# Shaping a minibinder for a winged helix-turn-helix regulator

Charged protein surfaces pose a chemical problem: water already suits them well, so a binder must replace the water it displaces with equally good partners. Our target, a winged helix-turn-helix transcriptional regulator from Shimazuella, is rich in charged residues, as is the 64-residue minibinder set against it.

Target sequence, possibly one domain of the protein: MPYFDEIDGCTVENILKMISGKWKPSILYELFQRTMRFGQLQKALPTVSRQVLTTQLRELERDGLINRKVYTVMPPKVEYTISKLGKEIEPILTKVARLHDEMKWNEKK

Starting binder: MSKKDKEAFKKFFKENKDFLKDDEVDDDGKYEYALAYLDENGIDVEKLNSDIDKEFKKEMKKLQ

All structures and binding effects here are computed, and none is measured. Each mutant carries two substitutions and is compared with the working design, the best so far. At first this is the starting binder, which has no reliable placement on the target.

## Binder helix 2 and its surroundings

The first mutant combines E32G in binder helix 2 with D53E in helix 3, where neither original residue has a known partner. Predicted affinity decreases, and the binder remains unplaced. Glycine removes a carboxylate and tends to loosen a helix, either of which could contribute.

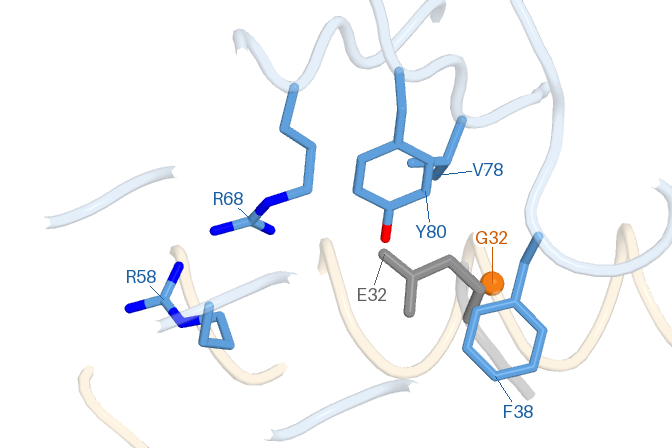
Binder E32G near target F38, R58, R68, V78 and Y80, with the old side chain gray, the new one orange and target residues blue. Dashes in these pictures mark polar contacts in a single prediction; only those that persist from model to model count as bonds in the text.

Next, D26N neutralizes a loop aspartate while E32I replaces the same glutamate with a branched hydrocarbon. This mutant is predicted to bind worse, again without a dependable orientation. Both replacements of E32 so far remove its charge, a possible common cause, although neither is tested alone.

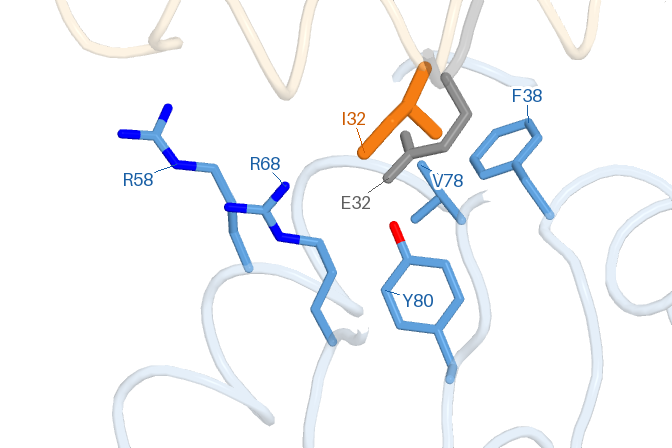
Binder E32I with target F38, R58, R68, V78 and Y80.

A36G removes a methyl group from helix 2, and V45L enlarges a residue in the following loop. The old contacts are unknown. The pair is predicted to be deleterious and yields no trustworthy complex. Alanine favors a helix much more than glycine does, so the cost may lie partly in the binder's own fold.

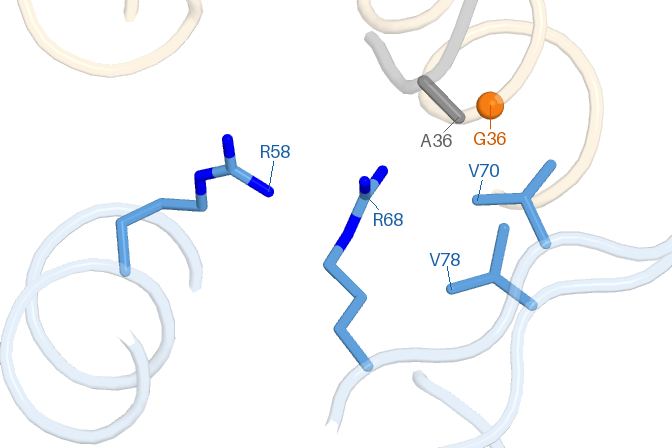
Binder A36G beside target R58, R68, V70 and V78.

Y31L and Y33F alter two helix 2 tyrosines whose partners cannot be assigned. Predicted affinity falls. Both hydroxyls and one ring are gone, but with the binder's position still uncertain, we cannot tell which loss matters.

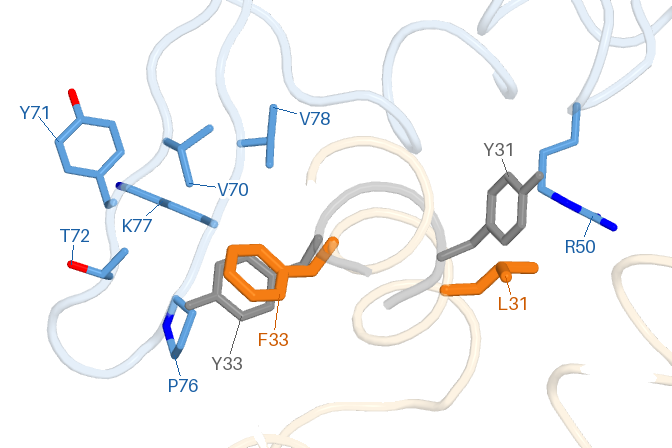
Binder Y33F and Y31L with target residues including R50, V70, P76 and V78.

Farther along that helix, L35E turns a hydrophobic residue into an acid, and D39W turns an acid into a large aromatic. The result is a decrease in predicted affinity. No credible interface emerges to explain it, though reversing the polarity of two positions on one helical face could disturb either folding or recognition.

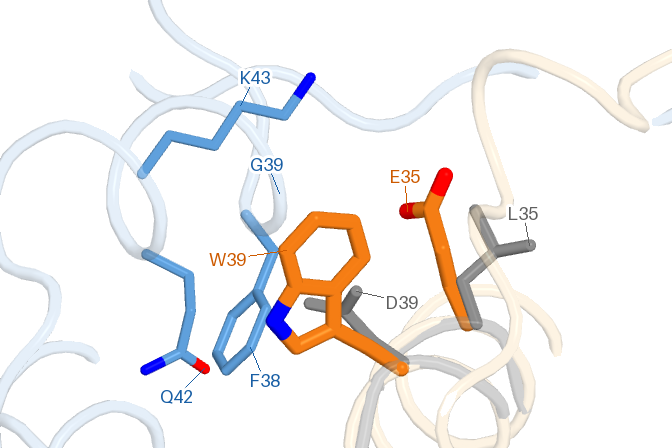
Binder D39W and L35E near target F38, G39, Q42 and K43, with the old binder laid onto the new pose.

Y31L returns, now with V45K, which puts a positive charge in the loop. This combination is also predicted to bind worse, and its contacts are as uncertain as the original ones. Y31L is common to two unfavorable mutants, but so is a change at V45, leaving the cause open.

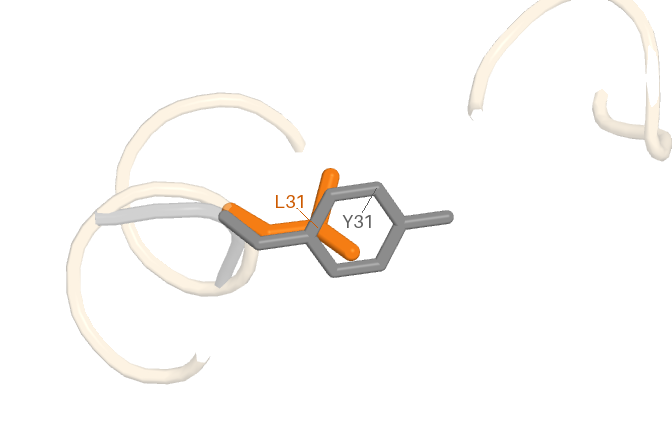
Binder Y31L, with the old binder laid onto the new pose and no target residue close enough to draw.

E40K reverses a charge in helix 2, while E46I makes a loop position hydrophobic. Neither glutamate has an established partner. Together they are predicted to be neutral, and the starting binder stays the working design. The complex remains ill defined. Both substitutions may matter little, or their effects may cancel.

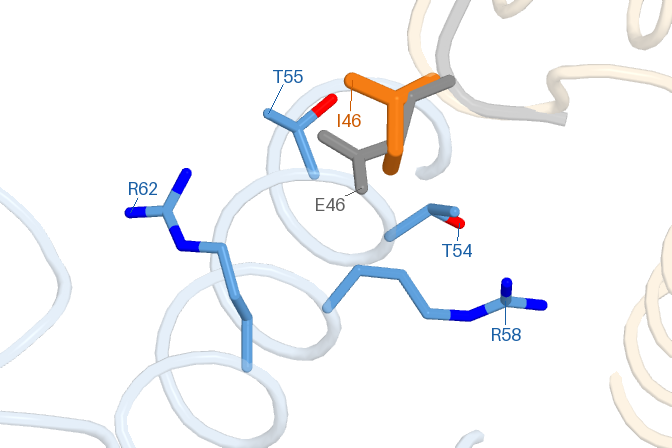
Binder E46I with target T54, T55, R58 and R62.

Y33F with F56Y removes a hydroxyl from one ring and adds one to another, in helix 3. Predicted affinity decreases. There are no dependable contacts before or after, so a role for the Y33 hydroxyl, now missing from two unfavorable mutants, is only a suspicion.

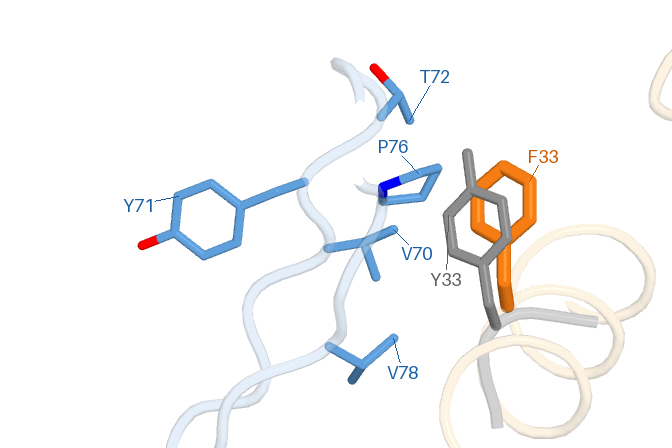
Binder Y33F near target V70, Y71, T72, P76 and V78.

Two aspartates of unknown role change next, through D26Y in the loop and D39G in helix 2. The mutant is predicted to bind worse and finds no settled position. Losing two negative charges could weaken attraction to the target's basic residues, and glycine may again unsettle the helix.

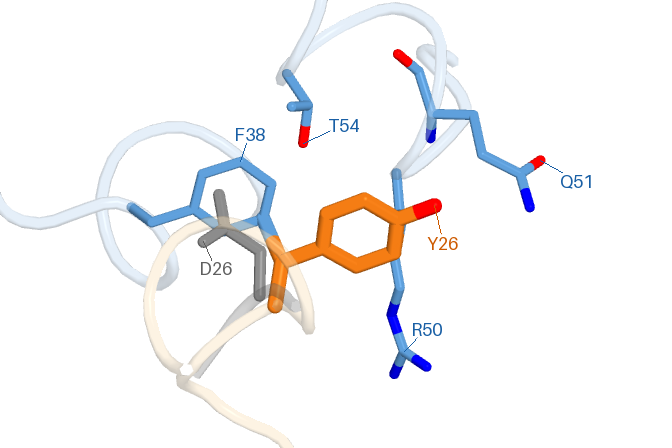
Binder D26Y near target F38, R50, Q51 and T54, with the old binder laid onto the new pose.

E32S puts a short polar group in place of the glutamate, while N49Y swaps an amide for a bulky ring in helix 3. These substitutions are predicted to be deleterious, with no convincing complex on either side of the comparison. Glycine, isoleucine and serine at position 32 all accompany losses, which suggests that the long acidic side chain is useful.

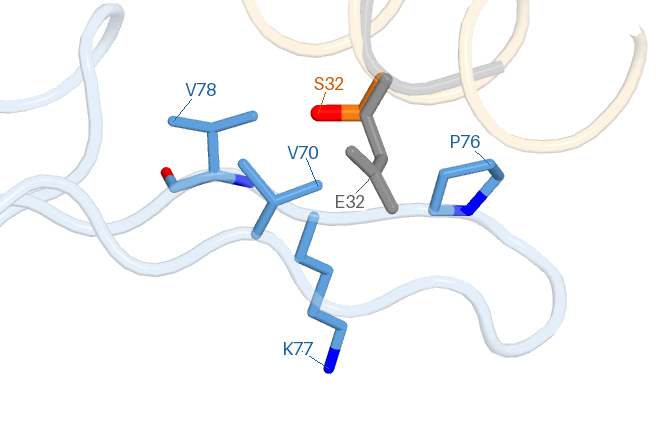
Binder E32S near target V70, P76, K77 and V78, with the old binder laid onto the new pose.

Y33L and A36L place leucines about one helical turn apart, shrinking one side chain and enlarging the other. Predicted affinity drops. Contacts again offer no explanation, since neither binder is firmly placed, but this face may need a particular shape as well as hydrophobicity.

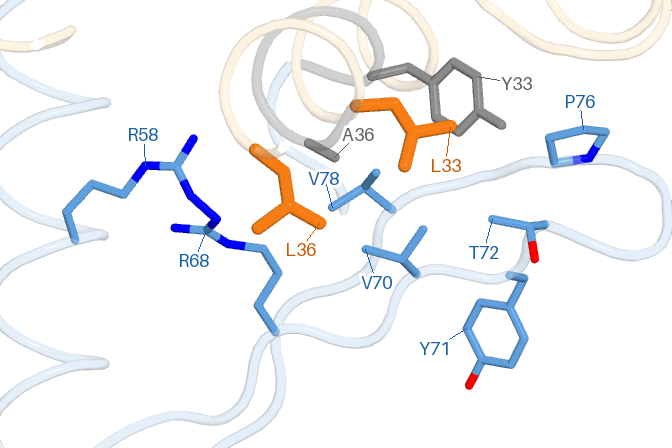
Binder Y33L and A36L with target residues including R68, V70, P76 and V78.

## The loop before helix 3 and distant positions

Y31F and E46D are conservative, keeping the ring in helix 2 and the charge in the loop. The mutant is predicted to bind worse, so the starting binder is retained. Neither old nor new residues have identifiable partners, and the loss is unexplained.

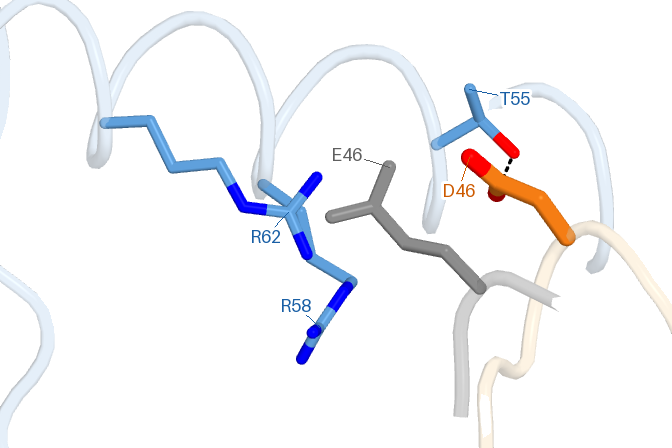
Binder E46D beside target T55, R58 and R62.

N16L in helix 1 joins E46I, replacing two polar residues that have no assigned contacts. Predicted affinity increases, and both substitutions enter the working design. The binder now has a credible placement, in which I46 rests against target T54 and R58, while L16 makes no consistent contact.

An arginine's side chain has a hydrocarbon stretch that can suit isoleucine. However, E46I with E40K was predicted to be neutral. Either E40K masked a benefit, or N16L contributes here, perhaps by stabilizing the binder.

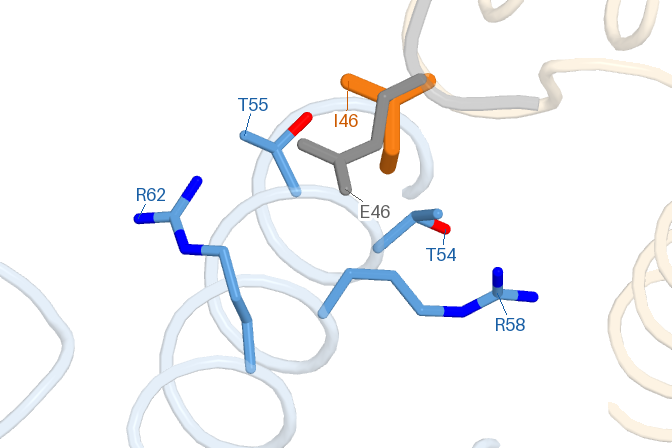
Binder E46I with target T54, T55, R58 and R62.

## The start of helix 2

K14E in helix 1 and G29D early in helix 2 change residues that make no persistent contact with the target. Predicted affinity increases greatly, and both are carried forward.

E14 still has no regular partner. D29, however, lies against target R37, forms a salt bridge with it, and hydrogen-bonds to the backbone of target F38 and G39. Those residues begin a helix, where exposed backbone NH groups welcome a carboxylate. Binder D26 also gains a salt bridge with target K43, while binder F19 loses contact with target M74 and I46 loses target T54. D29 is the likelier source of the gain, although K14E also makes the binder more negative and is not tested separately.

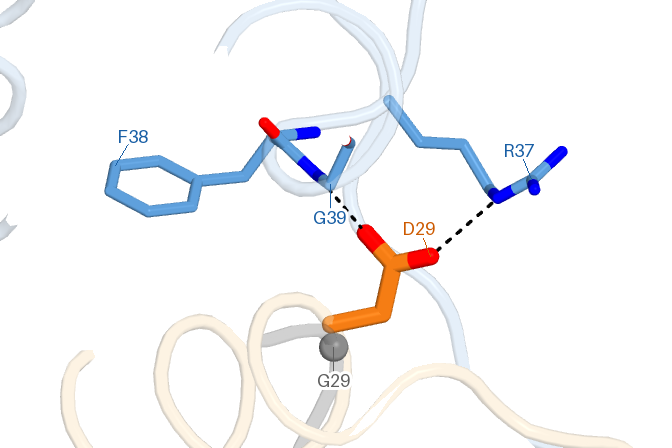
Binder G29D with target R37, F38 and G39.

## Helix 1 and the flanks of the interface

F19L and I46Q alter two nonpolar contacts: binder F19 sits against target P76, and I46 against target R58. The mutant is predicted to bind far worse and is set aside.

L19 and Q46 keep those same partners, but elsewhere D29 loses its hydrogen bond to the target F38 backbone, and binder E32 no longer nestles against target Y80. A smaller residue at 19 or a more polar one at 46 may let the whole binder shift. Keeping a contact does not guarantee keeping the fit.

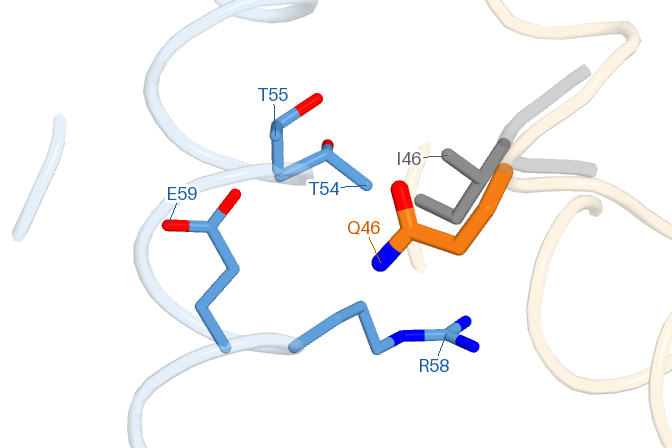
Binder I46Q near target T54, T55, R58 and E59.

L16S comes with E32R. In the working design, L16 only grazes target P76. E32 lies against target F38, V78 and Y80, makes a salt bridge with target R68 and hydrogen-bonds to Y80. Predicted affinity decreases sharply, so the working design stands.

This mutant can no longer be placed reliably. Arginine would put a positive charge where target R68 had an acidic partner, and the loss of that acid fits the other three replacements of E32. L16S may add to the damage.

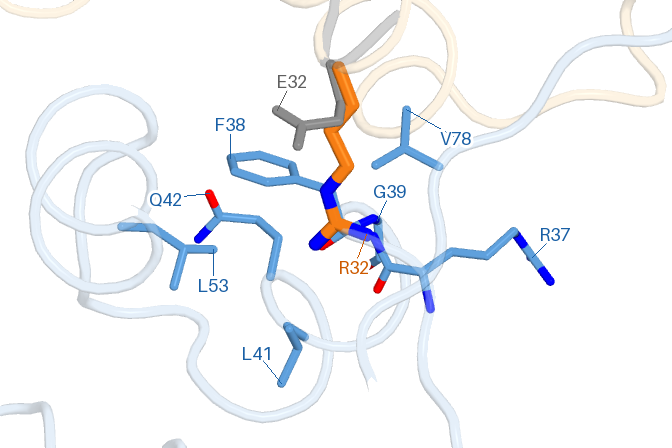
Binder E32R near target residues including R37, F38, Q42 and V78, with the mutant laid onto the earlier design's pose.

A8I enlarges a helix 1 residue with no lasting target contact, and Y31M replaces a ring that leans on target R50. The pair is predicted to be beneficial and becomes the working design.

I8 has no stable target partner either, while M31 keeps the contact with R50. Binder N49 gains hydrogen bonds to R50, one through its own backbone. In exchange, binder D28 loses its salt bridge with R50, and binder L35 and D53 stop packing against target T54 and Q51, respectively. Flexible methionine may let R50 settle differently, or I8 may firm up the fold. Leucine and phenylalanine at 31 accompanied losses, but in other pairings and in the starting binder, so simply removing tyrosine is not an established benefit.

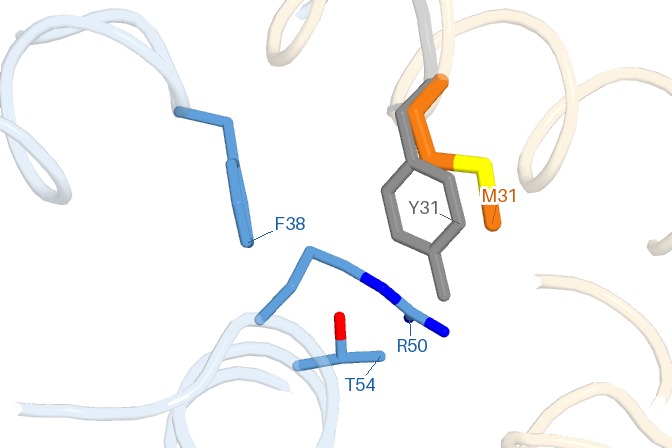
Binder Y31M with target F38, R50 and T54.

## The assembled interface

This last mutant is the best overall. It carries A8I, K14E, N16L, G29D, Y31M and E46I, has a confidently modelled interface, and is predicted to bind far better than the starting binder.

Final binder: MSKKDKEIFKKFFEELKDFLKDDEVDDDDKMEYALAYLDENGIDVIKLNSDIDKEFKKEMKKLQ

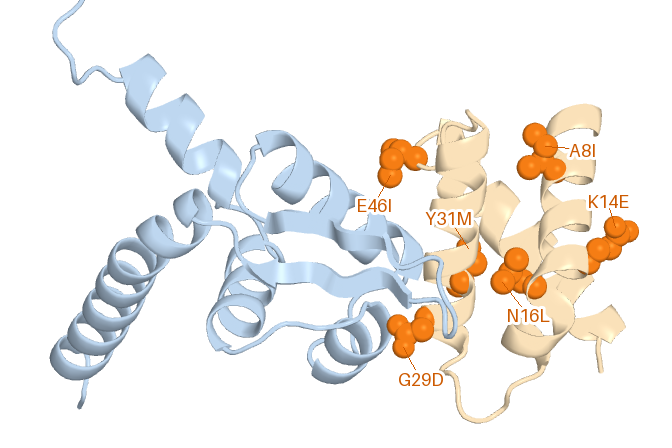
The final complex, with the target pale blue, the binder pale orange and side chains that differ from the start shown as orange spheres.

The predictions favor a binder whose helix 2 presents well-placed acids to this basic surface. Aspartate at binder position 29 meets target R37 and the F38 and G39 backbone. Glutamate at 32 pairs with target R68 and Y80 while lying against F38 and V78, and aspartate at 39 bridges target R58 and R68. Binder D28 adds contact with target F38 and Q42.

Around these acids, the favored design supplies fitted, largely nonpolar surfaces: binder F19 and Y33 at target P76, Y33 and the small A36 at V70, M31 at R50, and I46 at R58. Helix 3 contributes polar groups, with binder N49 hydrogen-bonding to target R50, Q51 and T55, and D53 engaging R50 and Q51.

The predictions disfavor removing the acids at binder positions 32 and 39, reversing the charge at 32, putting glycine into helix 2, replacing Y33, and trading F19 and I46 together for leucine and glutamine. Because every substitution came with a partner, these preferences are firmest where a modelled contact and several mutants agree, as they do at E32.